Researcher: How does a small helical binder grip a sheet surface where aromatic rings lie among charged and polar side chains? The site is on a Suppressor of fused-like domain-containing protein from Eubacteriales.

Target sequence: MDKKKAYDKITRYLKSHYIKYFCDIYENTEQINMAYNGYPNCPDNTIESCIFFHSNCMEYRAYFTNLGAEICRNSSCRTELFRLFNFINAMVWPCVTDVYASNLYHPSYLYTPRIYMTEDGCYDITATIVIPYDFYEVAQLETEDYLTACIPELMDNLSVVIFGLLLEQFSIEEAINFVKTEVLNEK

Starting binder: NLFQKIVSKTLEEFDKSGKGFDFDFLMEIFKKELDKHGVSPEKRNRLFRSFFRLAIKLDKENQ

Computed backbone of the complex, before any changes:
């Protein structure tokens, strides 16, 4: 599968599932931007996402609205957020064998997205994953559902602990413990 | 502020079309008006995202 075919298949999926999107070109790279309403735990009840179509792979990003970025910008707890993300990125593994349990998410054959905060002055909390076109070719529907449903749901579920920390409702130790008990099912 | 200026011009150009609400056309007009301003790529992206969210809300209100 090449870039053009992947782009056309993504737009076809979005149209058929009534997902609003707009297309753009950013620094000579084709981009599709999406938004998902109805997520109860995140700012504006909305997750935003985009896909950059590189030569051999899609780069997917999901993030909160401008309201979420503003909360992050104004927080005194941004440095503690790095500890939380380090823990999440280190301890949440794609090889968790209880797939389809009611956990935060269960990657089947896809890696867990990396979660970080941008330091470019925008303060976007971002989940990202890179998917080669050759992988997309053999797992088309599962990839499309993962990007448009599973990752946004992950972001909404993590929103509880992320904004709890940023708004000083959790200490960093309480935030890490929340992930251990509610995501990893440790006791 | 720049966002409100671009939104106002976008809605003005959209109304000139005489058509009912059309999400894709509205987004296209905003893109053209935004591109008349020499803002950084990051600011362009953030302004575009802000309008996209507004346009989705308008689309729901017109259904």
């Amino acid at each position: 599968m090449d870039k053009k075919k992947a782009y056309d298949k993504i737009t076809r999926y979005l149209k058929s599932h009534y997902i609003k999107y707009f297309c753009d070109i950013y620094e000579n790279t084709e981009q599709i931007n999406m938004a998902y309403n109805g997520y109860p735990n995140c700012p504006d009840n909305t997750i935003e996402s985009c896909i950059f179509f590189h030569s051999n792979c899609m780069e997917y990003r999901a993030y909160f609205t401008n309201l979420g970025a503003e909360i992050c910008r104004n927080s005194s707890c941004r440095t503690e957020l790095f500890r939380l993300f380090n823990f999440i990125n280190a301890m949440v593994w794609p090889c968790v064998t209880d797939v389809y349990a009611s956990n935060l998410y269960h990657p089947s054959y896809l890696y867990t997205p990396r979660i970080y905060m941008t330091e470019d002055g925008c303060y976007d909390i971002t989940a990202t994953i890179v998917i080669p076109y050759d992988f997309y070719e053999v797992a088309q529907l599962e990839t499309e559902d993962y990007l448009t449903a599973c990752i946004p749901e992950l972001m909404d579920n993590l929103s509880v602990v992320i904004f709890g920390l940023l708004l000083e409702q959790f200490s960093i130790e309480e935030a890490i413990n929340f992930v251990k008990t509610e995501v990893l099912n440790e006791k | 502020n720049l966002f409100q200026k671009i939104v106002s011009k976008t809605l003005e150009e959209f109304d000139k079309s005489g058509k009912g609400f059309d999400f894709d056309f509205l987004m296209e007009i905003f893109k053209k008006e935004l591109d008349k301003h020499g803002v950084s790529p990051e600011k362009r992206n953030r302004l575009f995202r802000s309008f996209f969210r507004l346009a989705i809300k308008l689309d729901k209100e017109n259904q």

Modeller: All structures and outcomes here are computed, and none is measured. The binder's third helix makes most of the starting contacts, with help from the second. Its F48 and F52 lie against the target's F22, while lysines and arginines pair with the target's D24, D44, E48 and D124.

Researcher: The first round is G38N, at a binder loop glycine with no steady target contact. What happens?

Modeller: It is a predicted loss. Asparagine finds no lasting partner either, although the binder's K31 and R44 add contacts with the target's D24 and Y26. The contacts don't explain the loss; perhaps the turn needs glycine's flexibility. The starting design remains the parent, the best so far, on which each round builds.

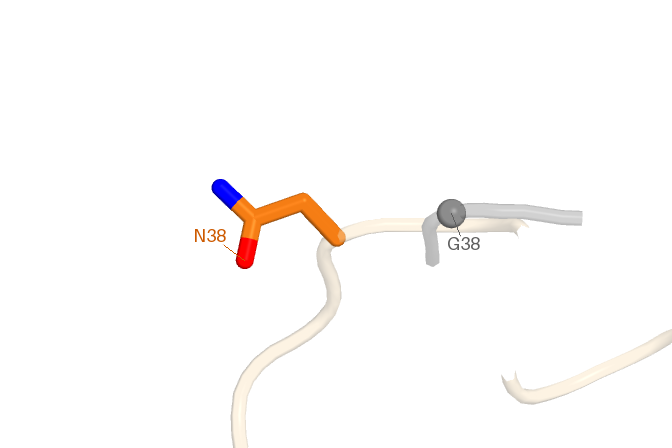
G38N has no target residue near enough to draw; in close-ups, old side chains are gray, new ones orange and target residues blue. Only one of the repeated predictions is pictured each time, with dashes for its possible hydrogen bonds; a bond that most other predictions lack is treated as absent in the text.

Researcher: What about K31E with R53Q? The binder's K31 forms a salt bridge with the target's D24, and R53 forms one with D44 while touching T65.

Modeller: The pair comes out behind in the prediction and is dropped. E31 has no stable contact, Q53 hydrogen-bonds to the target's E48, and the binder's R46 lets go of the target's N66 and C122. Giving up two salt bridges on an acidic surface is a plausible cause, but the edits can't be judged separately.

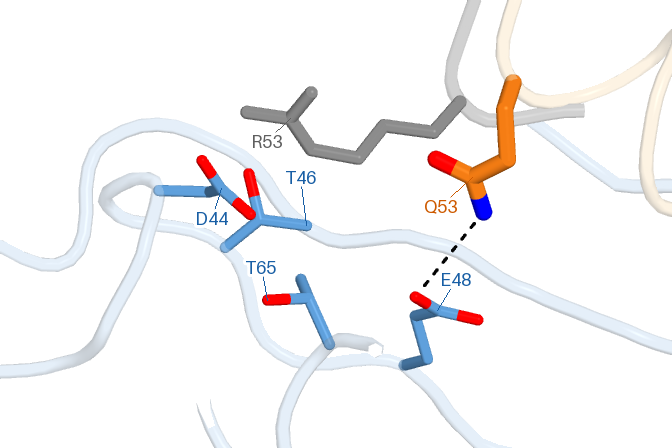
R53Q is shown with the target's D44, T46, E48 and T65.

Researcher: Next come D24N and E42Q. The binder's own D24 has no regular partner, and its E42 only grazes the target's Y26 and D120.

Modeller: Together they are predicted to strengthen binding, and both enter the parent. N24 brushes the target's F22, and Q42 rests against D120. The binder's N45 gains a hydrogen bond to the target's Y63, while a few contacts elsewhere lapse. Turning two acids into amides probably eases repulsion from the target's carboxylates, though either edit could be responsible.

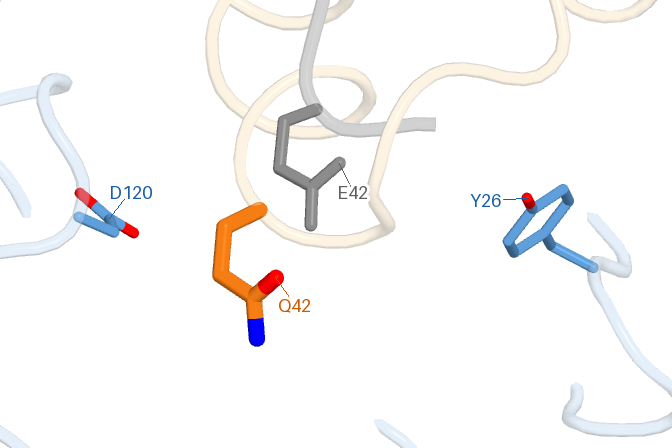
E42Q is shown with the target's Y26 and D120.

Researcher: How do N45T and D59S fare? In the third helix, N45 has that bond to the target's Y63, and D59 pairs with the target's K20.

Modeller: They bring a large predicted loss, so the parent stands. No reliable binding arrangement emerges, leaving no new contacts to read. The shorter side chains may fail to reach their partners, and branched threonine is also less comfortable in a helix than many residues.

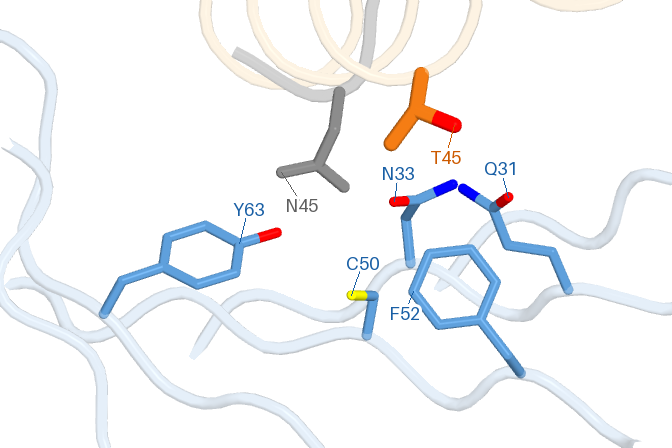
N45T is shown with the target's Q31, N33, C50, F52 and Y63.

Researcher: And R49D with I56D? The binder's R49 bridges the target's E48 and D124, touches C50 and Y63, and hydrogen-bonds to the F64 backbone. I56 leans on the target's K20.

Modeller: This is a far poorer predicted binder, and neither edit stays. D49 hydrogen-bonds to the target's N33 and Y63, but sits close to the like charge of E48. D56 still touches K20. Replacing two salt bridges with repulsion seems the likeliest cost, although D56 may contribute.

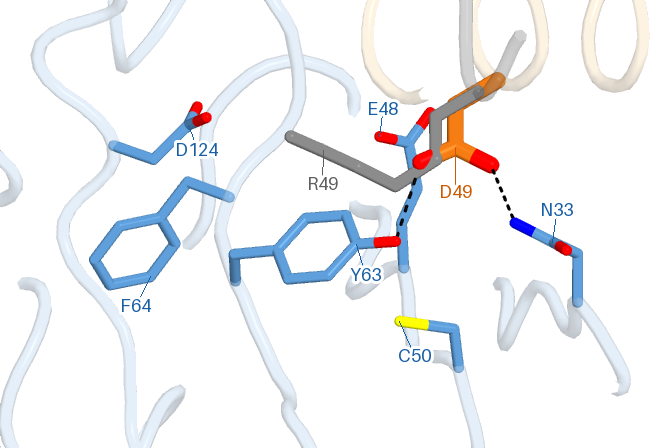
R49D is shown with the target's N33, E48, C50, Y63, F64 and D124.

Researcher: What does K31R do alone? This second-helix lysine lies against the target's D24 and pairs with its charge.

Modeller: The prediction puts it behind the parent, so lysine stays. Arginine keeps both the contact and the salt bridge, leaving the loss unexplained. Evidently, preserving charge does not guarantee an equivalent prediction.

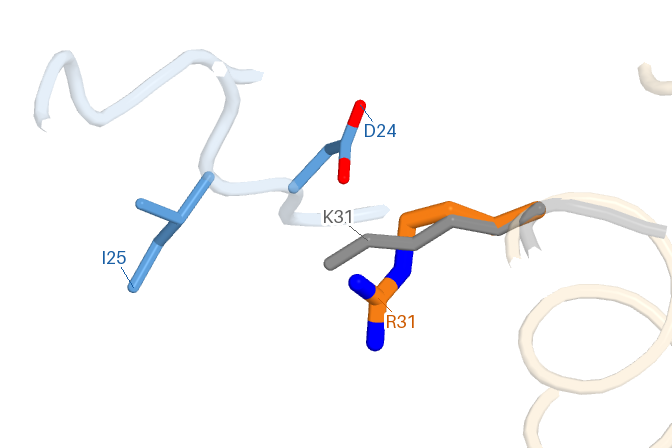
K31R is shown with the target's D24 and I25.

Researcher: Also in the second helix, E28 touches the target's F22. What about E28N?

Modeller: That is a predicted gain, and it carries forward. N28 still touches F22, and the binder's N45 now lies against the target's Y63 as well as bonding to it. A neutral amide may be easier than a carboxylate to place beside an aromatic ring on an acidic target.

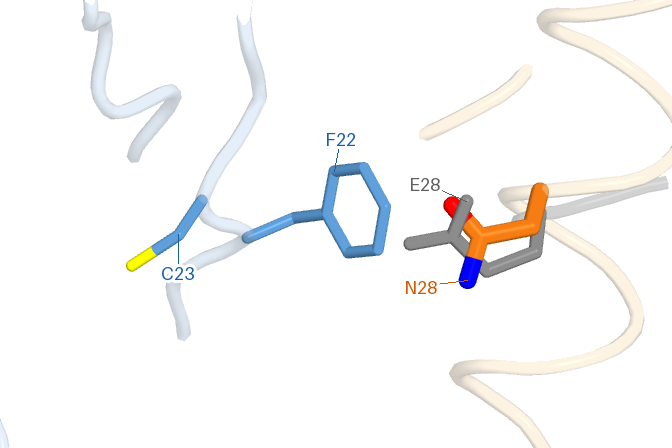
E28N is shown with the target's F22 and C23.

Researcher: Now take D35S with F52Y. The binder's D35 meets the target's Y26, while its F52 nestles among K20, Y21, F22, N33, M34 and A35.

Modeller: This design is expected to be a much weaker binder and is set aside. The model cannot place it on the target with any certainty. Tyrosine's hydroxyl might crowd an enclosed spot, but the lost aspartate could also matter.

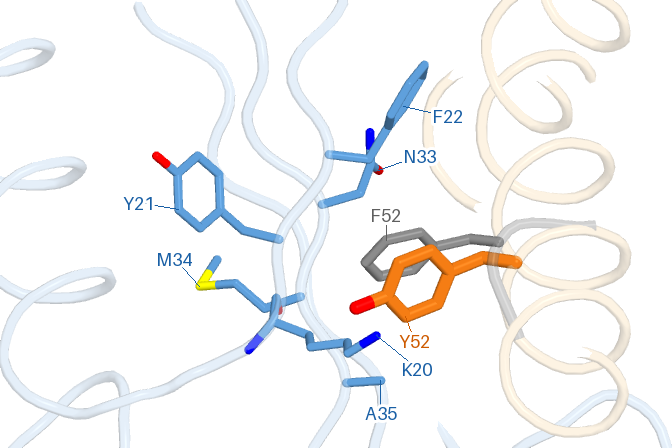
F52Y is shown with the target's K20, Y21, F22, N33, M34 and A35.

Researcher: What follows from N45H with F52V? The binder's N45 touches and hydrogen-bonds to the target's Y63, and its F52 covers that same patch.

Modeller: They are predicted to weaken binding, so the parent is unchanged. H45 keeps the hydrogen bond and reaches the target's C50 and F52, whereas V52 retains only N33 and M34. The binder's D35 also leaves the target's Y26. Histidine's bulk may shift the helices, or valine may cover too little; this pair can't distinguish them.

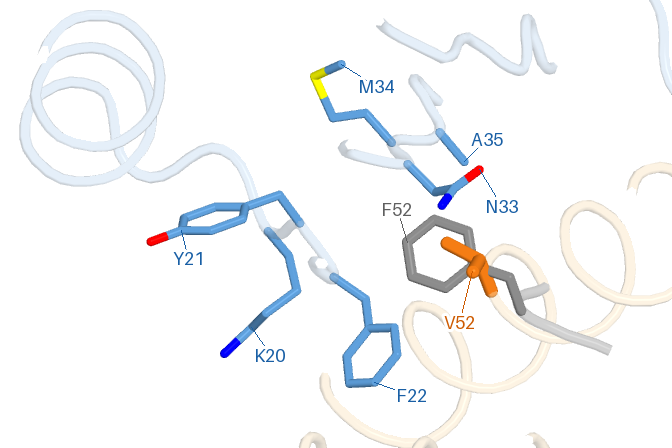
F52V is shown with the target's K20, Y21, F22, N33, M34 and A35.

Researcher: Then there are R53V and I56M, in the third helix. In the parent, R53 bridges the target's D44 and E48 and touches T65, while I56 contacts K20.

Modeller: The combination comes out ahead in the prediction and becomes the parent. V53 lies against the target's E48, and M56 reaches A35 as well as K20. Methionine's longer, flexible chain may improve the nonpolar fit. Neither edit is isolated, but the salt bridges at position 53 appear dispensable in this setting.

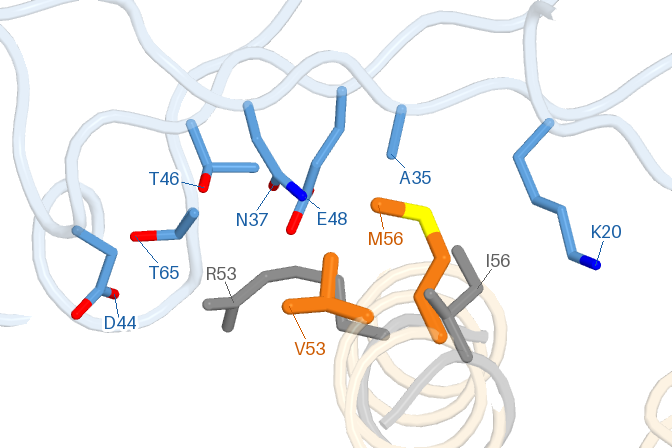
R53V and I56M are shown with the target's K20, A35, N37, D44, T46, E48 and T65.

Researcher: What about F48I with F52H? The binder's F48 rests on the target's F22 and N33, and its F52 still spans K20 to F22 and N33 to A35.

Modeller: The prediction is essentially unchanged, and the parent is retained. I48 makes only glancing contacts. H52 touches the target's Y21, N33 and M34 and hydrogen-bonds to the K20 backbone. That bond, and a new contact between the binder's K31 and the target's F22, may offset the lost packing.

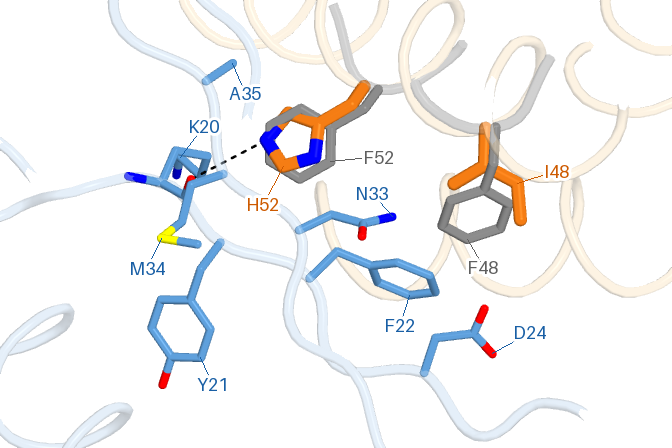
F52H and F48I are shown with the target's K20, Y21, F22, D24, N33, M34 and A35.

Researcher: Suppose K31R is paired with R46K. K31 holds the target's D24. The binder's R46 bridges the target's E48 and D124, bonds to the F64 backbone, and touches N66 and C122.

Modeller: The predicted loss is large, and both are discarded. R31 keeps its salt bridge and adds contacts with the target's F22 and C23 backbone, but K46 has only a backbone hydrogen bond to N66. K31R alone cost less on an earlier parent, which suggests that position 46 benefits from arginine's ability to engage several partners at once.

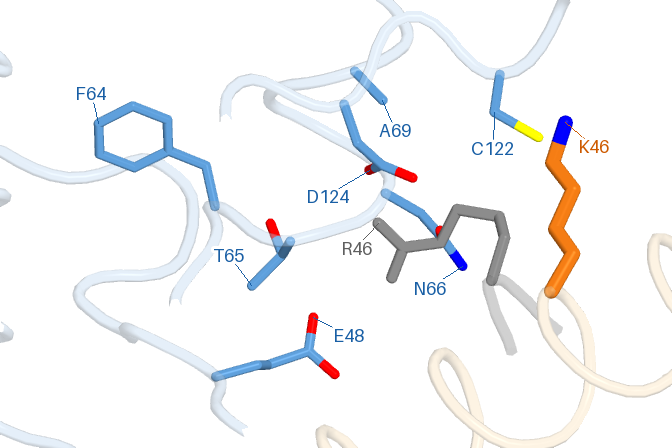
R46K is shown with the target's E48, F64, T65, N66, A69, C122 and D124.

Researcher: And F48I with F52V? Both binder rings touch the target's F22 and N33, with the second also reaching K20, Y21, M34 and A35.

Modeller: They come out about level in the prediction, so the parent stays. I48 touches the target's N33, and V52 only skims the patch. The binder's K31 and V53 gain contacts with the target's F22 and T46, perhaps compensating. This points toward histidine as the trouble in N45H with F52V, although the parent differed.

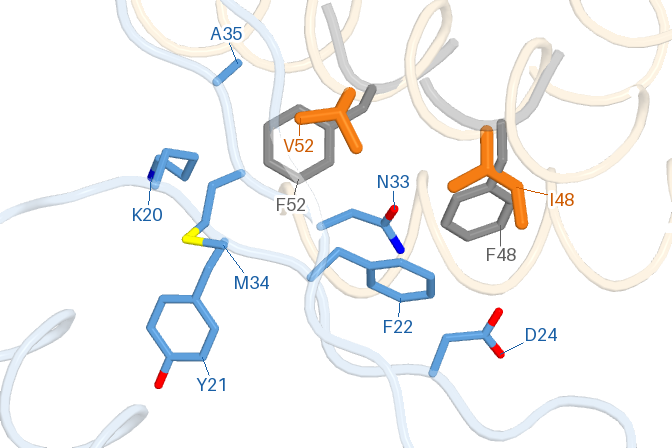
F52V and F48I are shown with the target's K20, Y21, F22, D24, N33, M34 and A35.

Researcher: How about N45D with F48W? The binder's N45 bonds to the target's Y63, and its F48 lies on F22 and N33.

Modeller: That makes a poorer predicted binder, and it is not kept. W48 touches the target's F22 and D24 and hydrogen-bonds to N33, but D45 loses the bond to Y63. The added negative charge may be unwelcome, or tryptophan may nudge the helix, since the binder's P41 and R49 also lose contacts.

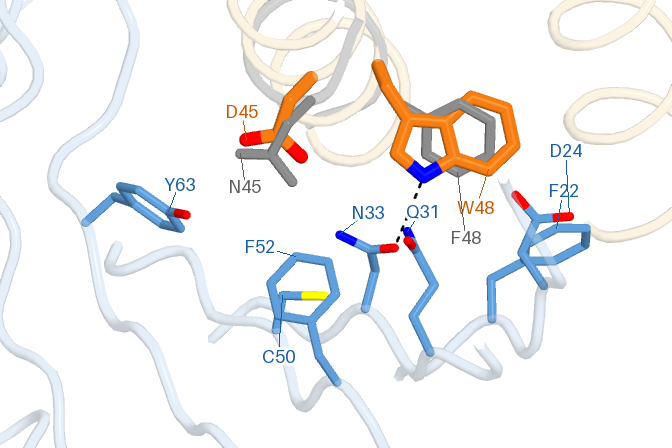
F48W and N45D are shown with the target's F22, D24, Q31, N33, C50, F52 and Y63.

Researcher: What of R49A with S50A? The binder's R49 bridges the target's E48 and D124 and touches C50 and Y63, while S50 just brushes N66.

Modeller: They fall far behind in the prediction and are left out. No dependable bound structure appears. Serine has little contact to lose, so arginine is the likelier cause, consistent with the round containing R49D.

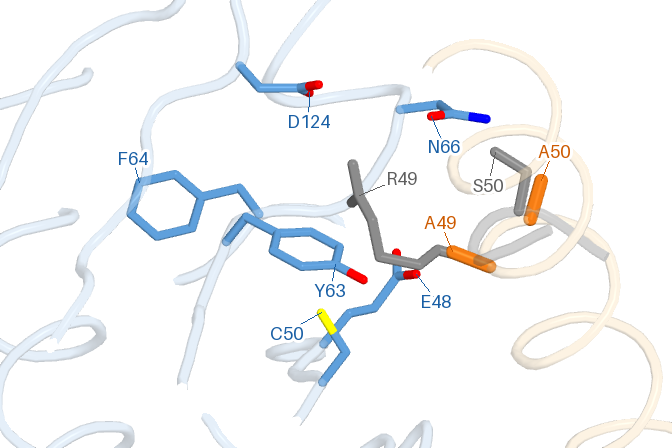
R49A and S50A are shown with the target's E48, C50, Y63, F64, N66 and D124.

Researcher: Which design is best overall?

Modeller: The one carrying D24N, E28N, E42Q, R53V and I56M. It is a far better predicted binder than the start, with a confidently modelled interface.

Final binder: NLFQKIVSKTLEEFDKSGKGFDFNFLMNIFKKELDKHGVSPQKRNRLFRSFFVLAMKLDKENQ

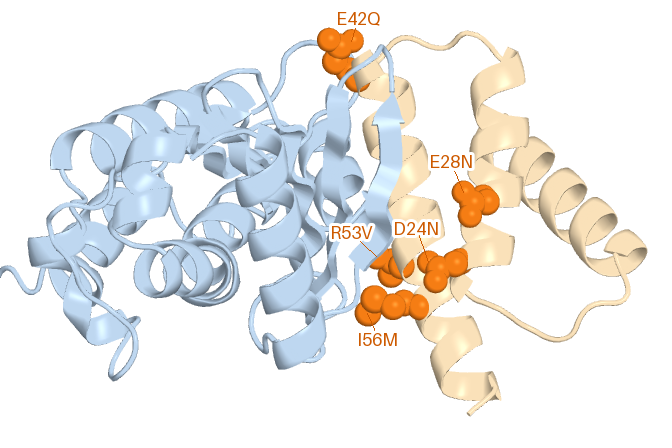
The final complex shows the target in pale blue, the binder in pale orange and side chains that differ from the start as orange spheres.

Researcher: So what does this target want from a binder?

Modeller: The predictions favor arginines at binder positions 46 and 49, facing the target's E48 and D124, and lysine at 31 beside the target's D24. They favor neutral amides at binder positions 24, 28 and 42, asparagine at 45 for the target's Y63, and the nonpolar pair V53 and M56. The binder's phenylalanines at 48 and 52 cover the patch around the target's F22 and N33, though isoleucine at 48 with histidine or valine at 52 does about as well.

They argue against changing the loop glycine at 38 to asparagine or the lysine at 31 to arginine. With less certainty, because the edits came in pairs, they also disfavor new acids facing the target's acidic surface, larger rings at 48 or 52, and giving up the binder's D35 or D59.